# A helical minibinder on a DinB-like domain

The binder covered a mostly helical face of a DinB-like domain-containing protein from the Bacteroidota/Chlorobiota group. This surface was a long, largely nonpolar strip bordered by lysines and an arginine, with a short strand and loop at one end. All structures and outcomes here are computed predictions, and none has been tested in the laboratory.

Target sequence: MSNEKTKALIKTYQMARNLSNYYISKMEGIDIHKVYEVNGVQMNSAYWILAHLVWTEHFLIVEGIGGESMGIEWLNDFGFGSAPDKIRNKPPIEEVKQRFEDVHNRSMDILNKLTDEQMKEGNNIEANFGGSKDKFHVLMHAIRHEPMHIGQLSWILKANGVRLT

Starting binder: MTREELAEILDRLAEQQDELDERMDEFYDDDPSEEEIIRVLIKMIVVYFAQGFLEMIYNNIDMSDDVLEKLYKAFRAEAEALFKDFEEE

Structure prediction before any mutation:
């Protein structure tokens, strides 16, 4: 069974994750909970960005593609429409980082078993991306969504004087 | 740089995003090589990263033209290094 397209997508998703890991590693010493706000526009915190990426990968890949749940209850507070200043139960950053890795490991296990034909099948969360509910478009959204938030994190790091070499 | 110049850059990024998304929609029909898929997706990673960064700058309306210029130049340097790293794979 052919999986050449799926392998290319997975390789690129891992490249996006490697970019994420680089910026996340630079969060030492900043106030990760600071919410950046200008004229009523609420900017995401570094903490929220990381927790939201854990939720997003779990939602899109583990649930959406795999049809599974890892039973991580606190993730539900970091989904679509969440805001840094409205979250009342914040797990320690070390747990968030651990789950960032745990969810990714499960996601890669799920993705590495897929064929190109299976990627054309419908997702399990009824999500429509670009007019399609297939798993291919779910994974495409994962590939573009994570870098967008890491761009926000890069700005936060620069605003805090973090050197990015 | 001015906020209007930054807005124009953001508009061009949105056009690039639309073009890349459309190209990816065609992958089922075109049967592209692995190399072409990865090249398009690397561009997508960088373009969406750029959107995230530059929107943080744009939404800060108290920022002077000089500070905008400094942040934009720092972003450009980072984005160019990112492209170079991906191309070396």

The binder's second helix ran along the strip, flanked by its first and third. In each round, a script mutated the best design so far, and the result was compared with that design. All mutations refer to the binder.

## The flanking helices and loops

Round 1 combined p.Tyr28Phe, p.Ile57Val and p.Glu89Gln. Tyr28 had rested on the target's Lys120 and Phe136, while Ile57 and Glu89 only grazed its Trp155 and Met15, respectively. The variant was predicted to bind better and became the best design so far. Phe28 lay against the target's Leu9, Phe136, His137 and Met140, with a backbone hydrogen bond to Lys5. Val57 and Gln89 remained peripheral. Losing the hydroxyl may have let the ring resettle, but no single mutation could be credited.

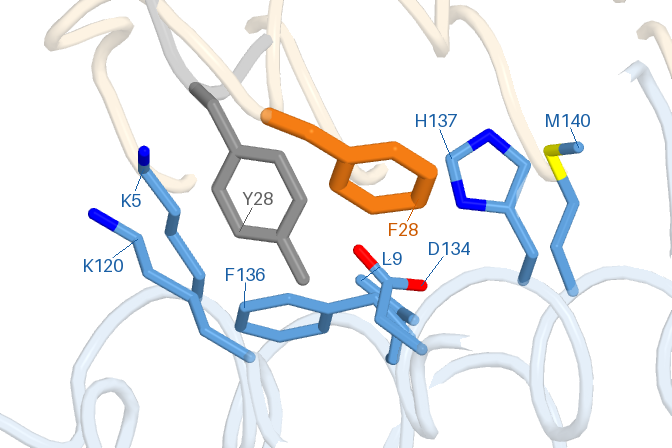
The p.Tyr28Phe site, with the old side chain in gray, the new one in orange and target residues, including Leu9, Phe136, His137 and Met140, in blue. Dashes in these pictures mark polar contacts in a single prediction; the text counts only contacts that most of the models share.

Round 2 brought p.Met24Trp, p.Asp29Val and p.Asn60Leu. Met24 had touched the target's Met140, Asp29 had brushed Lys5, and Asn60 had leaned on Trp155. This design was predicted to bind far worse and was dropped. Leu60 added the target's Val38 and Met43, while Val29 had no stable partner. Trp24 reached the target's Leu9 and His137, as the binder's Phe28 lost Leu9 and its hydrogen bond to Lys5. The bulky indole may have crowded its neighbour.

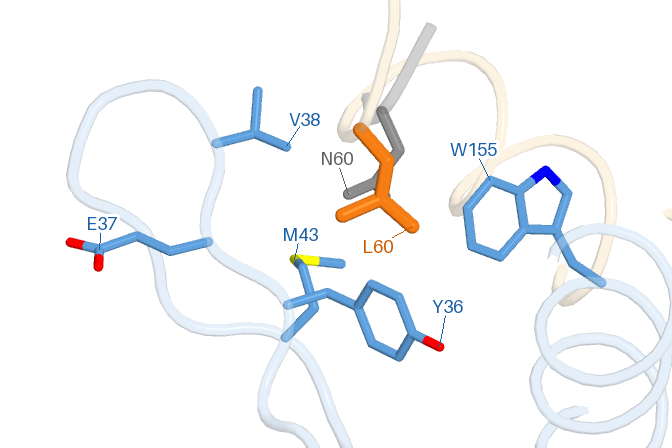
The p.Asn60Leu site with the target's Val38, Met43 and Trp155.

Round 3 tested p.Phe86Met alone, replacing a third-helix ring that lay on the target's Met15 and Leu19. Binding was predicted to be better, so the mutation was carried forward. Met86 touched only Met15 in this model. A flexible side chain may have fitted more easily, though the contacts did not explain the gain.

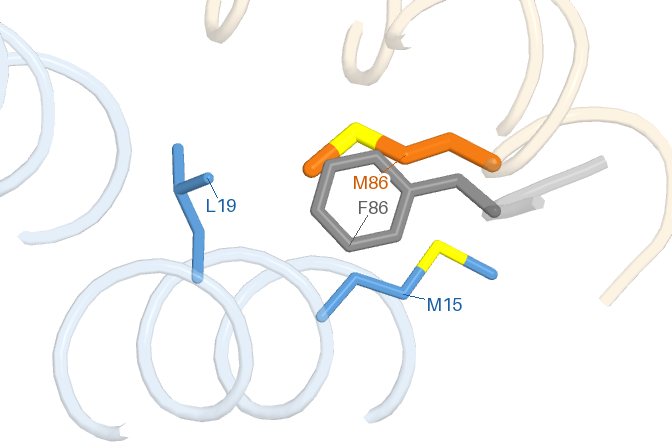
The p.Phe86Met site beside the target's Met15 and Leu19.

In round 4, p.Asp21Gln altered a first-helix residue that formed a salt bridge with the target's Arg144. Predicted binding was about the same, and Asp21 stayed. Gln21 hydrogen-bonded to the same arginine, suggesting that a neutral polar partner could stand in for the charge.

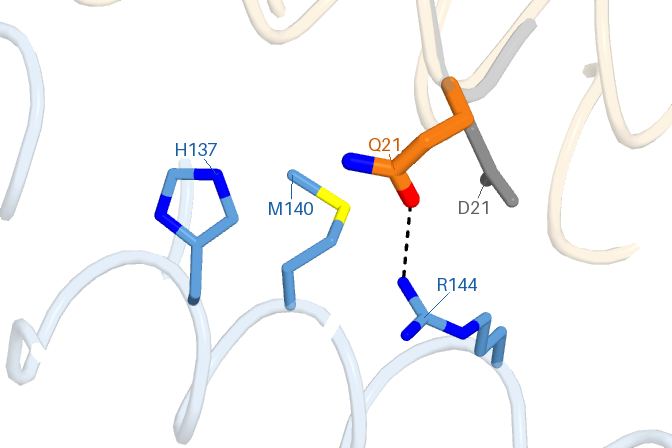
The p.Asp21Gln site near the target's His137, Met140 and Arg144.

## The central helix and its surroundings

Round 5 introduced p.Ile45Met, p.Tyr48Asp and p.Val57Phe. Ile45 had sat among the target's Thr12, Ala16, Ile143 and Pro147, Tyr48 against Arg144 and Met148, and Val57 against Trp155. The combination was predicted to bind far worse and was discarded. All three positions kept their partners, and Asp48 even gained a salt bridge to Arg144. Possible costs were stripping water from a carboxylate beside Met148 and losing isoleucine's branched shape at position 45.

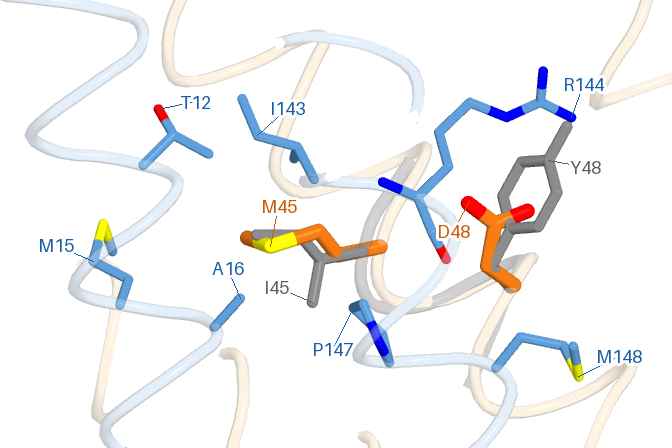
The p.Ile45Met and p.Tyr48Asp sites with the target's Thr12, Ala16, Ile143, Arg144, Pro147 and Met148.

Round 6 paired p.Met24Leu with p.Asp30Ile and p.Gln89Tyr. Met24 and Gln89 had contacted the target's Met140 and Met15, respectively, and Asp30 had made a backbone hydrogen bond to Lys5. The result was predicted to bind worse and was not kept. Leu24 and Tyr89 retained their partners, but Ile30 lost steady contact. The binder's Phe28 also lost its bond to Lys5, and its Met44 left Met140, so the first helix and its surroundings may have shifted unfavorably.

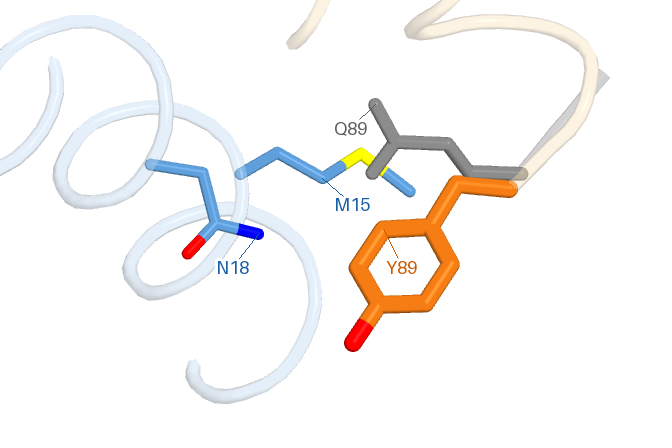
The p.Gln89Tyr site next to the target's Met15 and Asn18.

The mutations in round 7 were p.Tyr48Glu, p.Met56Tyr and p.Leu82Trp. Tyr48 had lain on the target's Arg144 and Met148, Met56 on Gln152, Trp155 and Ile156, and Leu82 on Leu19. Far worse binding was predicted, leaving the best design so far unchanged. Yet Glu48 formed a salt bridge with Arg144, Tyr56 added the target's Met43 and a hydrogen bond to its Asn44 backbone, and Trp82 kept Leu19. An acid at position 48 may again have been costly, or the larger rings may have strained the fit.

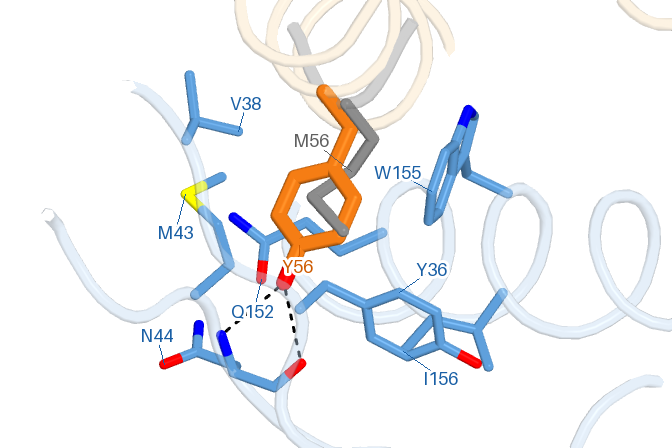
The p.Met56Tyr site among the target's Met43, Asn44, Gln152, Trp155 and Ile156.

Round 8 made three second-helix residues smaller, through p.Ile37Val, p.Phe49Thr and p.Phe53Leu. Ile37 had touched the target's Lys5 and Ala8. Phe49 had spanned Leu19, Tyr23, Pro147, Ile150, Gly151 and Ser154, and Phe53 had covered Gly151, Ser154, Trp155 and Lys158. This variant was predicted to bind far worse and was set aside. Val37 scarcely reached Ala8, Thr49 retained only Pro147, with a hydrogen bond to its backbone, and Leu53 held only Gly151 and Trp155. Glycine leaves room on a helix surface, and the two rings had probably filled the hollow over Gly151.

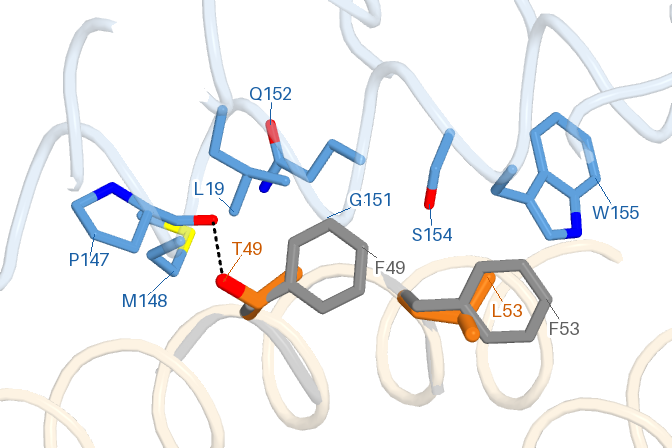
The p.Phe49Thr and p.Phe53Leu sites with the target's Leu19, Pro147, Gly151, Ser154 and Trp155.

## The near end of the central helix

Round 9 applied p.Glu34Asp, p.Ile37Ala, p.Leu41Met and p.Ile45Leu. Glu34 had skimmed the target's Ala8 and Lys11, and Ile37 had met Lys5 and Ala8. Leu41 had bridged Leu9 and Thr12 to Met140 and Ile143, while Ile45 joined Thr12 and Ala16 to Ile143 and Pro147. The design was predicted to bind far worse and was abandoned. Asp34 sat near the target's like-charged Glu4, and Ala37 lost its hold. Met41 gained Ala8 but gave up Met140 and Ile143, and Leu45 gave up Pro147. Looser packing between the target's helices was a likely cause, perhaps compounded by repulsion.

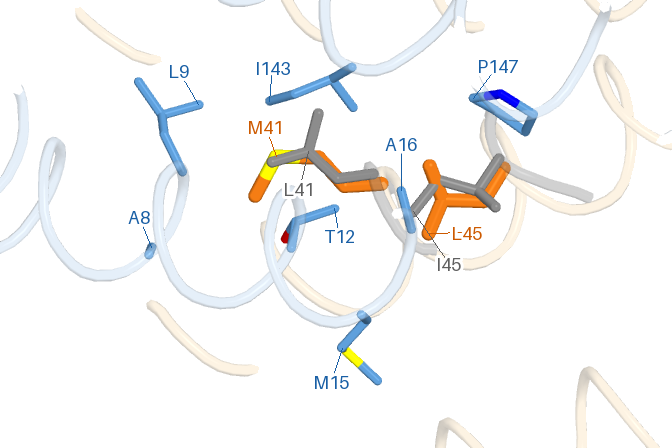
The p.Ile45Leu and p.Leu41Met sites against the target's Ala8, Leu9, Thr12, Ala16, Ile143 and Pro147.

Round 10 examined p.Ile38Arg, at a residue resting on the target's Ala8 and Lys11. Predicted binding barely changed, and the isoleucine was retained. Arg38 only brushed Lys11. This position was probably exposed enough for a long charged side chain to escape into solvent.

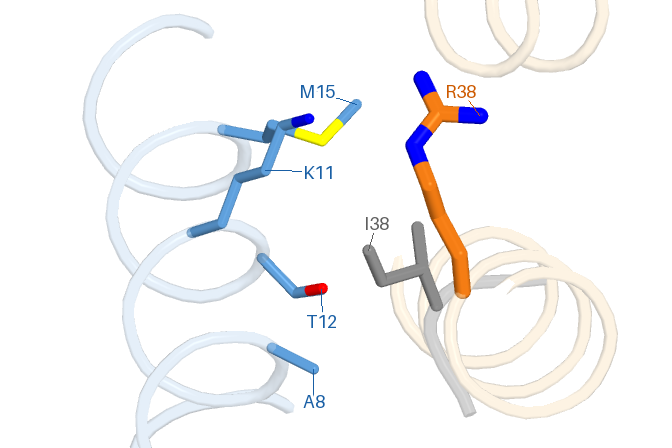
The p.Ile38Arg site near the target's Ala8, Lys11, Thr12 and Met15.

## The rim and the patch around Met140

Round 11 comprised p.Met24Val, p.Phe28Met, p.Asn59Ser and p.Gln89Glu. Met24 had contacted the target's Met140, and Phe28 its Lys5, Phe136, His137 and Met140. Asn59 had touched Val38, and Gln89 had touched Met15. The variant was predicted to bind worse and went no further. Val24 added Phe136, Met28 moved toward Asp116 and Lys120, Ser59 hydrogen-bonded to the target's Asn39 backbone, and Glu89 made only faint contacts. The binder's Met44 and Ile45 lost Met140 and Thr12, respectively, so weaker central packing may have outweighed the new rim contacts.

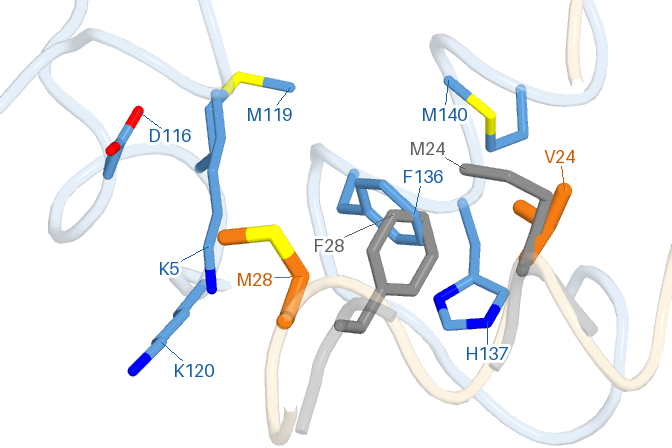
The p.Phe28Met and p.Met24Val sites with the target's Lys5, Asp116, Lys120, Phe136 and Met140.

Round 12 grouped p.Leu41Met, p.Met44Phe, p.Asn60Phe and p.Phe75Tyr. Leu41 had lain on the target's Leu9, Thr12, Met140 and Ile143, Met44 on Met140 and Arg144, and Asn60 on Trp155. Phe75 had no lasting target contact. Binding was predicted to be worse, and the mutations were dropped. Met41 kept its partners, Phe44 traded Met140 for Ile143, Phe60 spread onto the target's strand from Tyr36 to Val38, and Tyr75 stayed clear. Hydrogen bonds from the binder's Asp25 and Asp30 disappeared while new salt bridges formed, so the contacts offered no clear explanation.

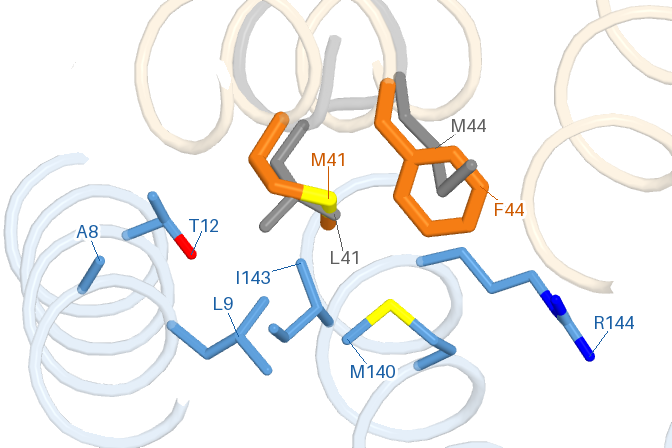
The p.Leu41Met and p.Met44Phe sites with the target's Leu9, Thr12, Met140, Ile143 and Arg144.

In round 13, p.Glu34Lys reversed the charge of a residue that lightly touched the target's Ala8 and Lys11. The variant was predicted to bind about as well as before and was not adopted. Lys34 lay against the target's Glu4, but water probably screened charges at this edge enough to blunt any benefit.

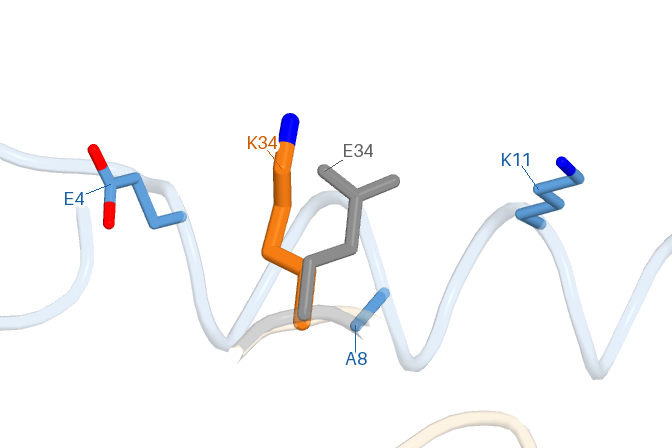
The p.Glu34Lys site beside the target's Glu4, Ala8 and Lys11.

Round 14 tried p.Phe28Asn, replacing the ring that sat on the target's Phe136, His137 and Met140. No appreciable change in binding was predicted, and Phe28 remained. Asn28 preserved the Phe136 contact and the backbone bond to Lys5, and added a hydrogen bond to the target's Asp134. That bond may have offset the lost packing, suggesting that the site did not require a ring.

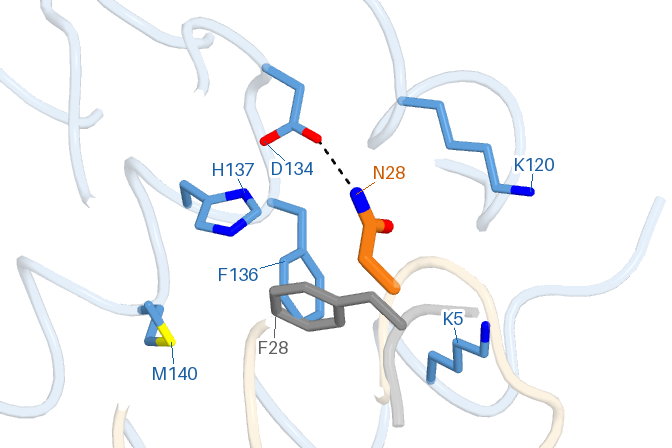
The p.Phe28Asn site with the target's Lys5, Asp134, Phe136, His137 and Met140.

Round 15 combined p.Met24Ala, p.Pro32Ala, p.Tyr48Asn and p.Leu82Ile. Met24 had touched the target's Met140, Pro32 had grazed Lys5, Tyr48 had covered Arg144 and Met148, and Leu82 had met Leu19. This design was predicted to bind better, and all four mutations were kept. Ala24 only skimmed Phe136 and Met140, while the other three retained their partners. The binder's Asp31 gained a salt bridge to Lys5 as Phe28 and Asp30 lost their backbone bonds to it. Smaller side chains may have eased the fit, with Asn48 avoiding the cost of a charge, but the contributions could not be separated.

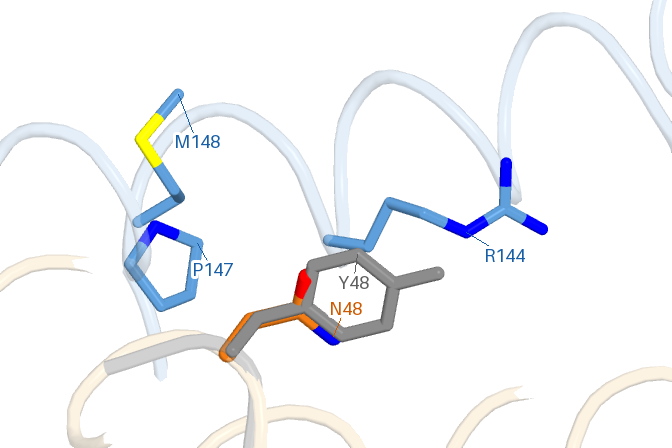
The p.Tyr48Asn site with the target's Arg144, Pro147 and Met148.

## The whole interface

The round 15 design was the overall best and was predicted to bind far better than the start, with a confidently modelled interface. It carried p.Met24Ala, p.Tyr28Phe, p.Pro32Ala, p.Tyr48Asn, p.Ile57Val, p.Leu82Ile, p.Phe86Met and p.Glu89Gln.

Final binder: MTREELAEILDRLAEQQDELDERADEFFDDDASEEEIIRVLIKMIVVNFAQGFLEMVYNNIDMSDDVLEKLYKAFRAEAEAIFKDMEEQ

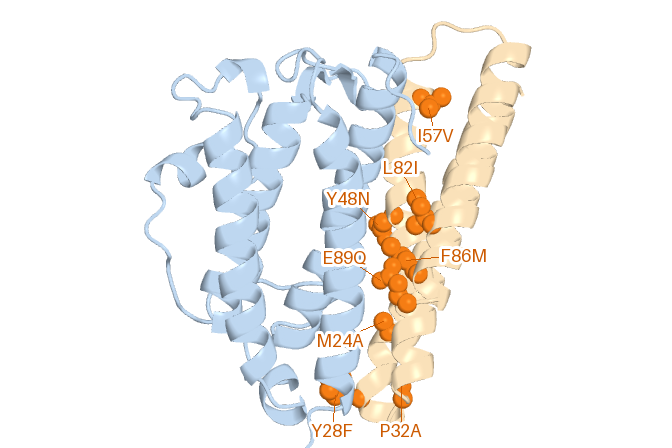
The final complex, with the target in pale blue, the binder in pale orange and side chains that differ from the start as orange spheres.

The predictions favored a nonpolar ridge along the binder's second helix. Ile37, Leu41 and Ile45 supplied branched side chains for the target's Ala8, Leu9, Thr12 and Ala16, and Phe49 and Phe53 supplied broad rings around its Gly151. The binder's Met44 and Met56 covered the target's Met140 and Trp155, respectively. Methionine at binder position 86, beside the target's Met15, was the only individually demonstrated improvement in predicted binding.

Around this ridge, the predictions accepted aspartate or glutamine at binder position 21 facing the target's Arg144, phenylalanine or asparagine at 28, and positive charge at 34 or 38. The best design also had a small residue at 24 and a neutral one at 48. On the evidence of combined mutations, the changes to avoid were shrinking or reshaping the ridge, placing an acid at 48, and adding bulk at 24, 56, 60 or 82. Extra contacts and salt bridges alone did not ensure better predicted binding.